Side-chain substitutions in a nanobody against a 4,5-dioxygenase

The starting design is a nanobody that sits against its target, a 4,5-dioxygenase from Pseudomonadota, mainly through its long CDR3 loop. All structures and binding effects here are computed, and none of these binders has been made or tested.

Target sequence: MTSSDIATITGWHAHVYFDASSRDAAWAFRETIERRFGASVQLGRFHERLVGPHPTWSYQIAFEPTQFADVVPWLVLHHGALDVFLHPNTGDELRDHRDAAAWIGRSYTLNLDALTP

Starting nanobody: EVQLVESGGGLVQPGGSLRLSCAASGFPFRTYGMSWVRQAPGKGLEWIGRINGGGRTNYNPSLKSLVTISRDNSKNTLYLQMNSLRAEDTATYYCAKSKFAGYGYDDDEDYFDYWGQGTTVTVSS

Co-folded model of the target and the binder:
């Protein structure tokens, strides 16, 4: 590692994945995240449709690197049966989703064609 | 220190075109979504649209046919191209930085933590 590539991370996204059968659990989890973290995170809309590269329904949690040590361990311990896709934001959207993906729970195949310019 | 400086405003005749610029500094520009917002005299704020770091745009449906947002990440500059300008497009135009880095979707809400001082566009017949 010839430079600190960690310094290129200016934020993080965690995407909570769900479907019709887990919808109520995903909504309850979203409410818990809002109460626990408040303005420290940005919660995206509760998407009961496919958006972006995500192969199932989802909502986004956006947070700054200074919140990583609070948010990520909490998600690891509390995600239950919901699966979470975690990636950094470095300015290279495709690499962030393809090469820097992390999964809490099961992993999924992303629709990466949705990220082409 | 985050700074956003708009430029390119001025007087333009109806039907004309204008390109506004927003010079950004003090943060990793390429990783943040950016928005244009305007305020006509005596009116509230009207969101025009946003562009994520990768260049995907989302527009206010009422303005979609009139505007194009672009960015040049190598120059840390956000642009608003406006065409077929009308008197009702007279406003102060602001650029705004999303609080959180990353890539949003077309119906996600956004929070802004920094705003420019604005540049005034006057469309006069």
């Amino acid at each position: 590692m010839t430079s600190s590539d960690i310094a290129t991370i200016t934020g993080w996204h965690a995407h909570v994945y769900f479907d019709a059968s887990s919808r109520d659990a995903a909504w309850a989890f979203r409410e818990t995240i809002e109460r626990r973290f408040g303005a420290s995170v940005q919660l995206g809309r509760f998407h009961e449709r496919l958006v972006g590269p995500h192969p199932t329904w989802s909502y986004q949690i956006a947070f700054e690197p200074t919140q990583f040590a609070d948010v990520v361990p909490w998600l690891v311990l509390h995600h239950g049966a919901l699966d979470v896709f975690l990636h950094p934001n470095t300015g290279d959207e495709l690499r962030d989703h393809r090469d820097a993906a992390a999964w809490i729970g099961r992993s999924y195949t992303l629709n990466l064609d949705a990220l082409t310019p | 220190e985050v700074q956003l400086v708009e430029s390119g405003g001025g007087l333009v005749q109806p039907g004309g075109s204008l390109r506004l610029s927003c010079a950004a500094s003090g943060f990793p520009f390429r990783t943040y979504g950016m928005s244009w917002v305007r305020q006509a005299p005596g009116k509230g704020l009207e969101w025009i649209g946003r562009i994520n770091g990768g260049g995907r745009t989302n527009y206010n449906p009422s303005l979609k046919s009139l505007v194009t947002i672009s960015r040049d990440n190598s120059k840390n500059t956000l642009y608003l191209q406006m065409n077929s300008l009308r008197a009702e497009d007279t406003a102060t135009y602001y650029c705004a930085k999303s609080k959180f880095a990353g890539y949003g979707y077309d119906d996600d809400e956004d929070y802004f933590d920094y705003w420019g001082q604005g540049t005034t566009v006057t469309v006069s017949s």

Residues are numbered sequentially along each chain, not by an antibody scheme. In CDR3, Tyr103 hydrogen-bonds to the target's Asp96 and its backbone from Gly91 to Glu93, while Tyr105 lies against the target loop from Gly52 to His54. Thr31 in CDR1 meets target Thr10, and Arg56 in CDR2 forms a salt bridge with target Glu93. Each candidate is built on and compared with the current lead, initially this design.

Does Gly102Gln bring about stronger predicted binding than that of the current lead? No, it weakens. Gly102 in CDR3 just brushes target His13 and Asn89, and with glutamine the nanobody cannot be placed reliably. There may be too little room here for a long side chain.

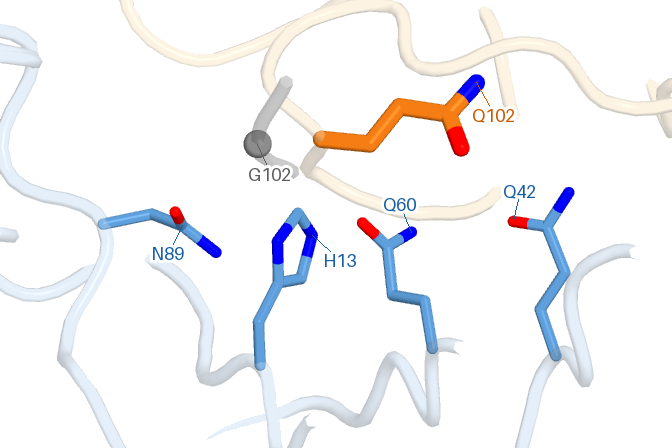
Gly102Gln laid onto the earlier pose, with the old residue gray, the new one orange, and target His13, Gln42, Gln60 and Asn89 blue. In every panel, a dashed line is a polar contact in that particular model; the text goes by what most predictions agree on, which may be fewer bonds.

True or false: Asp110Thr makes the nanobody a weaker binder in the model? False; its predicted binding barely shifts, and the substitution is not kept. Asp110 in CDR3 has no lasting partner, and threonine only grazes target Gln42, suggesting that this charge contributes little.

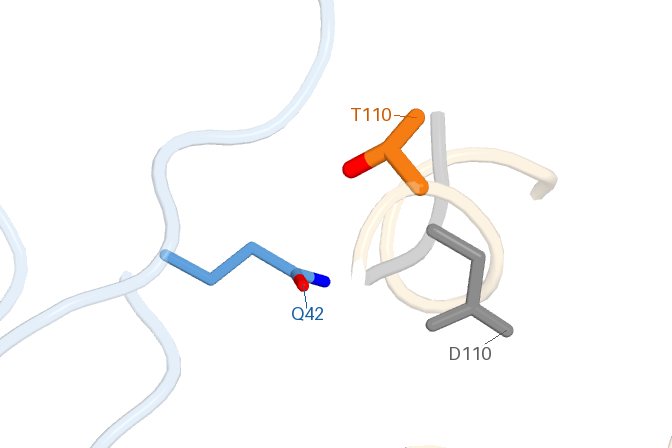
Asp110Thr beside target Gln42.

Would the Thr31Ser candidate be expected to bind more weakly than the current lead, or more strongly? More weakly, most likely. Binder Thr31 both hydrogen-bonds to and rests against target Thr10. Serine keeps the hydroxyl but yields no dependable pose, so the packing supplied by threonine's methyl group may matter.

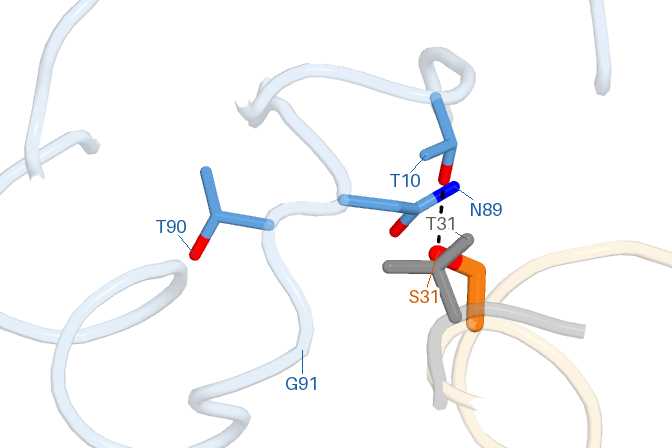
Thr31Ser with target Thr10, Asn89, Thr90 and Gly91.

Does Ala101Leu strengthen predicted binding? Yes, by a large margin, and this candidate becomes the current lead. Alanine at this CDR3 position touches target Thr10, whereas leucine reaches Ala62 and Phe63 on a target strand. Its backbone keeps a hydrogen bond to target His13 and trades the one to Asn89 for one to Gln42, which the backbone of binder Lys99 now also engages. The larger hydrophobic side chain probably buries more surface and settles the loop.

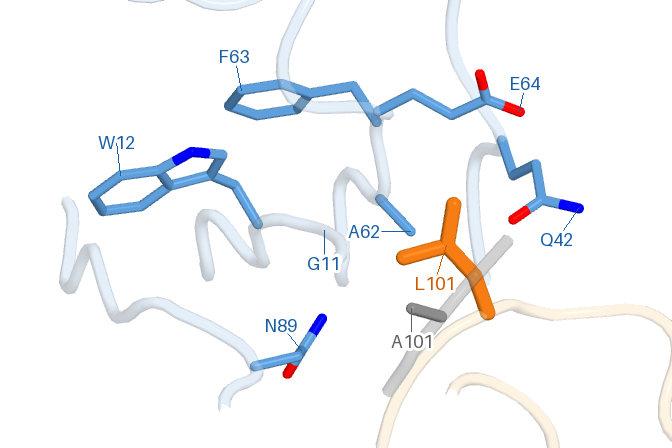
Ala101Leu among target Gln42, Ala62, Phe63 and Glu64.

True or false: Phe100Leu weakens modelled binding? True, it becomes weaker. The CDR3 phenylalanine lies across target Gln42 and Gly44, while leucine only skims Gln42 and Gln60, and binder Tyr103 loses a hydrogen bond to the backbone of target Asp92. In this setting, the smaller side chain seems to cover the patch less well.

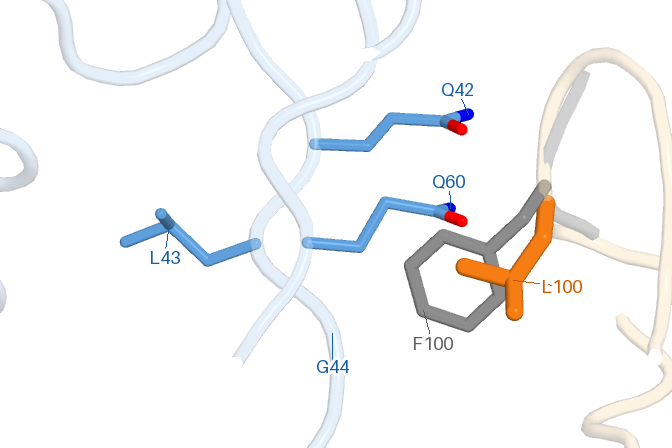
Phe100Leu near target Gln42, Gly44 and Gln60.

Would a candidate combining Thr31Arg, Gly53Ile, Lys99Arg and Phe100Leu bind more weakly or more strongly? More strongly, by prediction, and all four pass into the current lead. Binder Arg31 still leans on target Thr10, Ile53 in CDR2 gains packing against target Asn89, and Arg99 in CDR3 adds a hydrogen bond to the backbone of target Leu43. Leu100 now fits against target Gln42, Gly44 and Gln60. Its companions may offset or remove the cost it carries alone, but no single substitution can be credited.

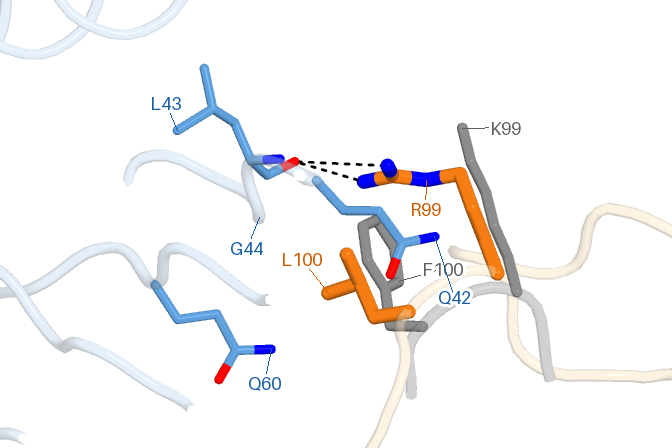
Phe100Leu and Lys99Arg with target Gln42, Leu43, Gly44 and Gln60.

Do Arg31Leu, Arg56Val, Arg99Met and Gly102Thr together bring about stronger binding? No, predicted binding weakens sharply, and no trustworthy pose emerges. Valine cannot replace Arg56's salt bridge to target Glu93, nor methionine Arg99's side-chain hydrogen bond to target Leu43. Threonine may also crowd binder position 102, so the blame cannot be assigned.

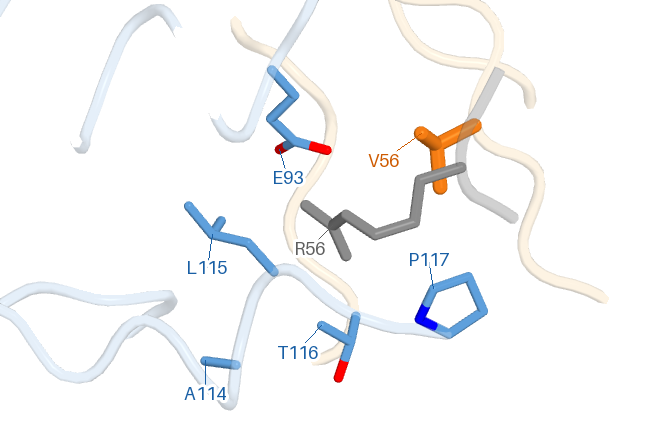
Arg56Val near target Glu93, Ala114 and Leu115.

True or false: Leu100Gln makes the nanobody a weaker binder? False; computed binding is about level, and leucine stays. Glutamine exchanges packing against target Gln42, Gly44 and Gln60 for a hydrogen bond to Gln60, while binder Leu101 regains contact with target Ala62. This partly polar patch appears to accept either chemistry.

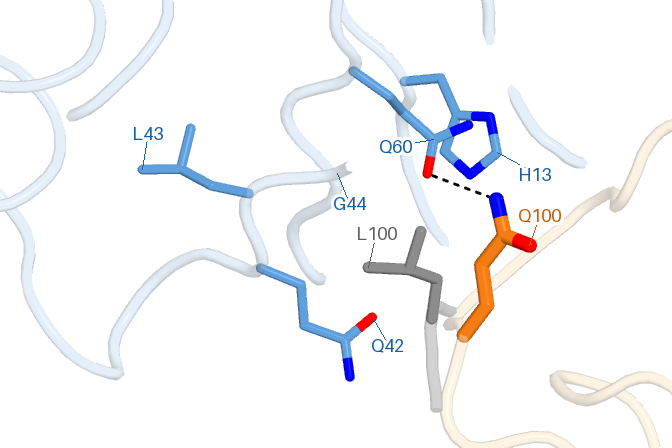
Leu100Gln with target His13, Gln42, Gly44 and Gln60.

Would the Arg56Trp candidate bind more weakly than the current lead, or more strongly? Far more weakly, the prediction says. Arginine pairs with target Glu93 and lies along Leu115, while the tryptophan candidate finds no convincing placement. A bulky neutral ring cannot supply the charge pair and may fit poorly where a flexible chain lies.

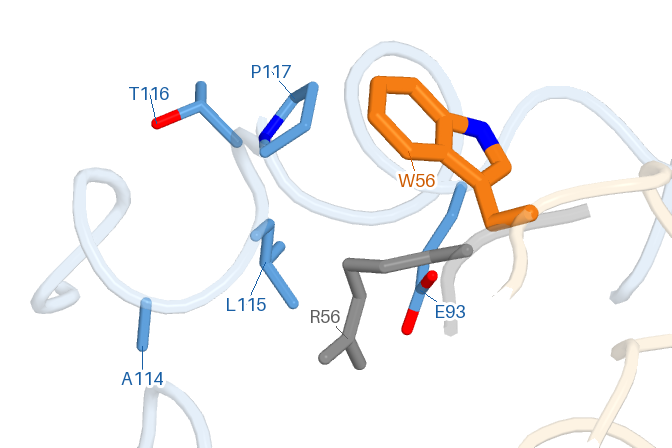
Arg56Trp beside target Glu93, Ala114 and Leu115.

Does Tyr111Asp give stronger binding than that of the current lead? Yes, stronger binding is predicted, and the substitution is carried forward. The CDR3 tyrosine hardly reaches target Arg45, whereas aspartate forms a salt bridge with it. Binder Arg56 also gains a hydrogen bond to the backbone of target Ala114, and some CDR3 contacts are exchanged for others. Matching the target's positive charge is the likeliest explanation.

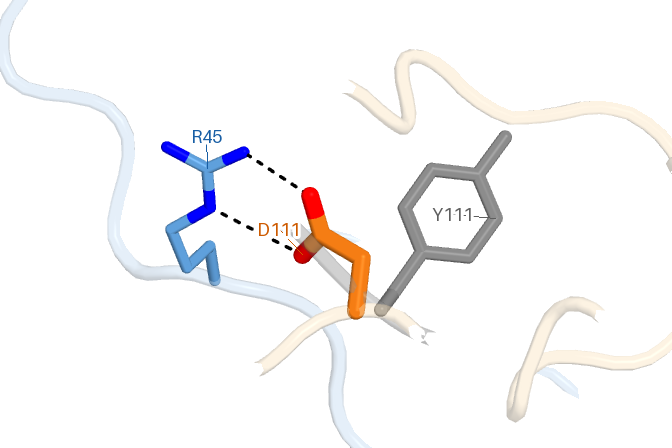
Tyr111Asp next to target Arg45.

True or false: Arg31Asn weakens binding? False; the prediction hardly moves, so arginine remains. Both side chains rest against target Thr10, which suggests that contact matters more than charge at this CDR1 position.

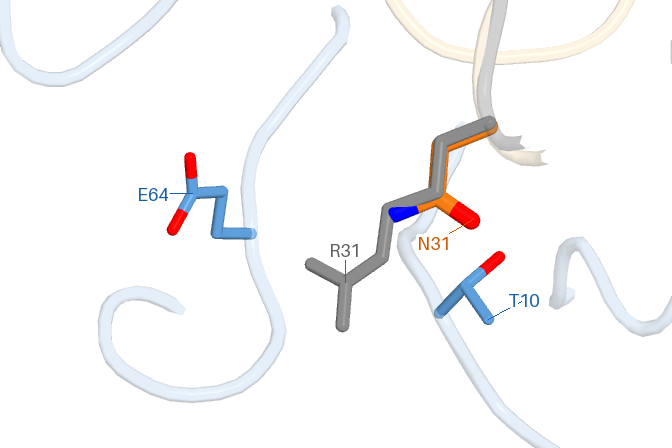
Arg31Asn with target Thr10 and Glu64.

Would Tyr103Thr make modelled binding weaker or stronger? Weaker, most likely. The tyrosine nestles among target His87, Asn89, Glu93 and His97, hydrogen-bonding to Asp96 and the nearby backbone. Threonine also has a hydroxyl but is presumably too short to deliver it, and holds no stable contact. The pose shifts, with binder Tyr105 leaving target Val51 and Gly52 for His87 and Glu93.

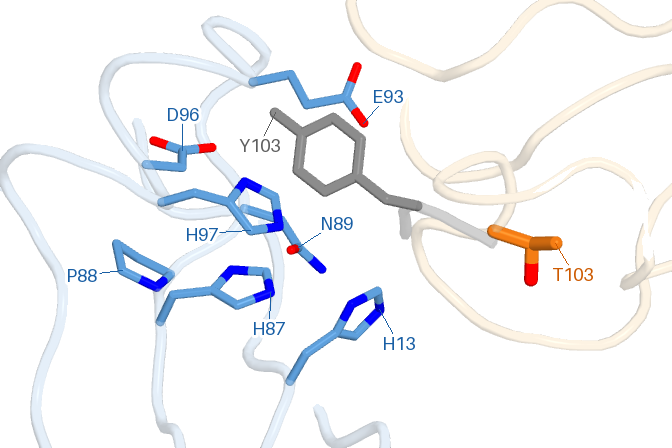
Tyr103Thr among target His87, Asn89, Glu93, Asp96 and His97.

Do Ile53Thr, Leu101Val, Tyr103Glu and Tyr105Phe together strengthen binding? No, computed binding falls steeply, and the pose becomes uncertain. Glutamate would put a negative charge near target Glu93 and Asp96, and phenylalanine lacks the hydroxyl for a hydrogen bond to target His54. Either could hurt, as could the shorter side chains at binder positions 53 and 101.

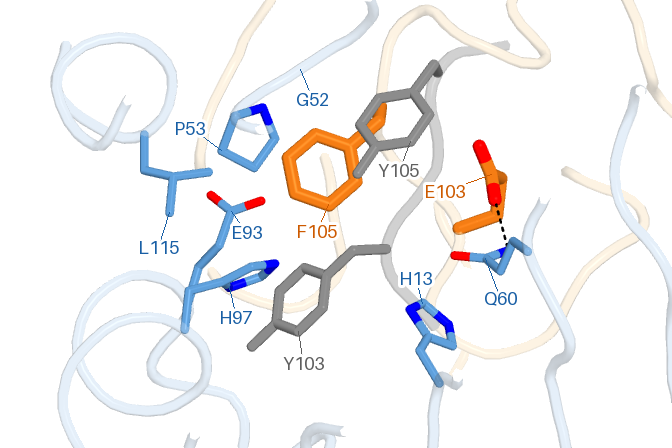
Tyr103Glu and Tyr105Phe with target Gly52, Pro53, Glu93 and His97.

True or false: Tyr105Trp makes the nanobody a weaker binder? True, it is predicted to be weaker. Tyrosine contacts target Val51, Gly52, His54 and Gln60 and hydrogen-bonds to His54. Tryptophan rests only on target Gly52 and Pro53, so a larger ring apparently cannot make up for tyrosine's shape and hydroxyl.

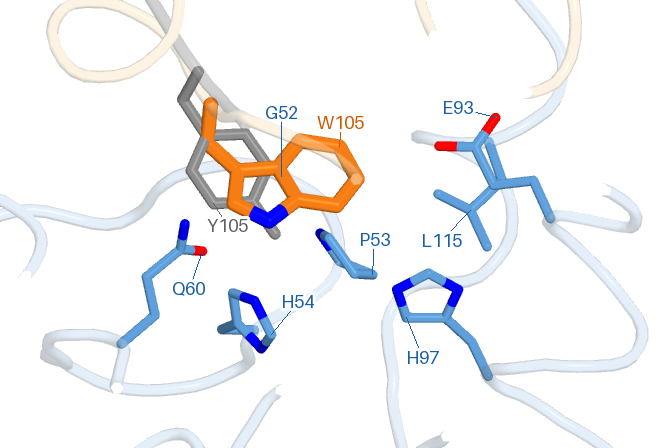
Tyr105Trp near target Gly52, Pro53, His54 and Gln60.

Would the Gly54His candidate be expected to bind more weakly or more strongly? Much more weakly, in all likelihood. Gly54 in CDR2 lightly touches target Gly91, and histidine leaves no reliable pose to inspect. The ring may collide with that target loop, or CDR2 may need glycine's backbone freedom.

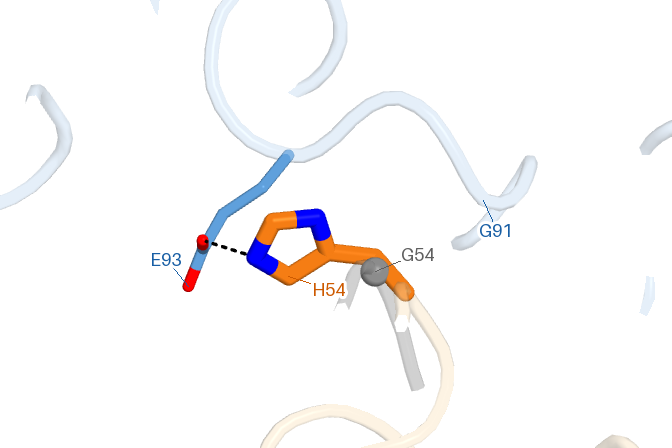
Gly54His beside target Gly91 and Glu93.

Do Ser98Asp, Arg99Lys, Leu100Tyr and Leu101Ile, all in CDR3, bring about stronger binding? No, predicted binding weakens. Position 98 has no steady partner either way, Ile101 keeps leucine's contacts, and Tyr100 covers target Gln42 and Gly44 but gives up Gln60 and Ala62. Lys99 lacks arginine's hydrogen bond to target Leu43, and binder Arg56 lets go of target Ala114 and Leu115. Several small losses may be adding up.

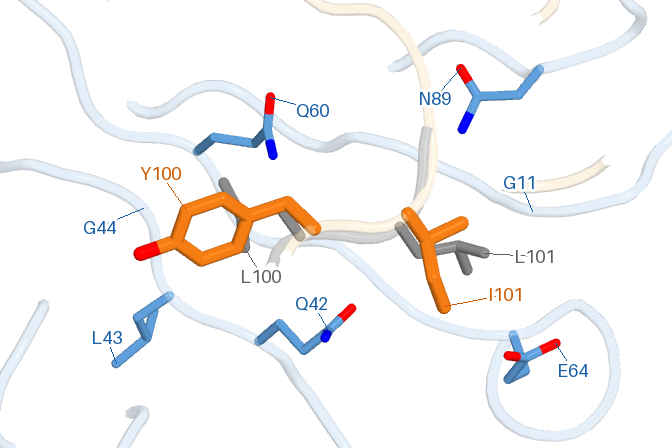
Leu101Ile and Leu100Tyr with target Gln42, Gly44, Gln60 and Glu64.

True or false: combining Arg99Lys, Leu100Asn, Leu101Phe and Asp111Tyr weakens binding? True, and the predicted loss is large. Tyr111 touches target Arg45 without the salt bridge, and Lys99 loses the hydrogen bonds to target Gln42 and Leu43. These losses seem to outweigh Asn100's new bond to the backbone of target Leu43 and Phe101's broader packing around target Phe63, though the effects cannot be separated.

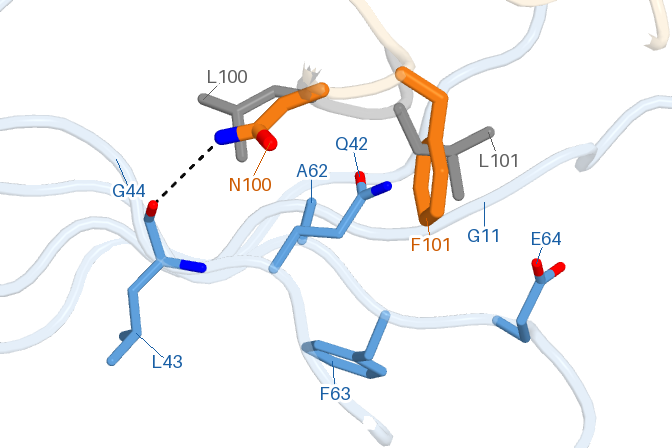
Leu101Phe and Leu100Asn with target Gln42, Leu43, Ala62 and Phe63.

The best design overall carries Thr31Arg, Gly53Ile, Lys99Arg, Phe100Leu, Ala101Leu and Tyr111Asp. It is predicted to bind far better than the starting design, and its interface is modelled with confidence.

Final nanobody: EVQLVESGGGLVQPGGSLRLSCAASGFPFRRYGMSWVRQAPGKGLEWIGRINIGGRTNYNPSLKSLVTISRDNSKNTLYLQMNSLRAEDTATYYCAKSRLLGYGYDDDEDDFDYWGQGTTVTVSS

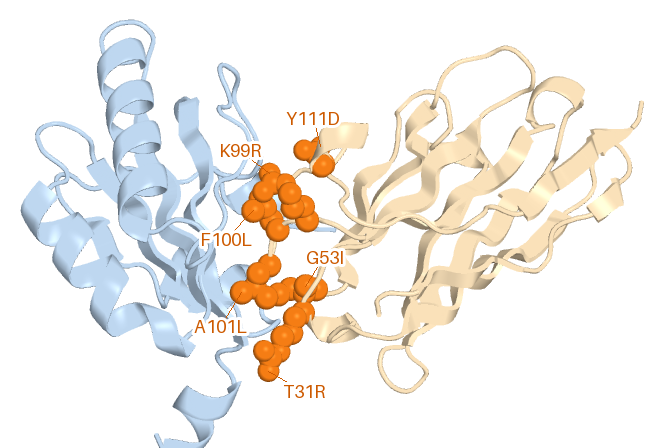
The whole final complex, with the target pale blue, the nanobody pale orange and the side chains that differ from the start as orange spheres.

Against this target, the predictions favor a CDR3 with leucine at 101 beside the target stretch from Ala62 to Glu64, tyrosine at 103 reaching target Asp96, and tyrosine at 105 against target His54. They also favor complementary charges, with binder Arg56 facing target Glu93, and binder Asp111 joining Asp107 at target Arg45. Binder Arg99 and Ile53 belong to a favorable combination, though neither is assessed alone.

Binder positions 31 and 100 allow some choice: asparagine matches arginine at 31, although serine falls short of threonine, and glutamine matches leucine at 100, although leucine on its own trails phenylalanine. The predictions argue against adding bulk at binder Gly54 or Gly102, replacing Tyr103 or Tyr105, or giving up the salt bridges at positions 56 and 111.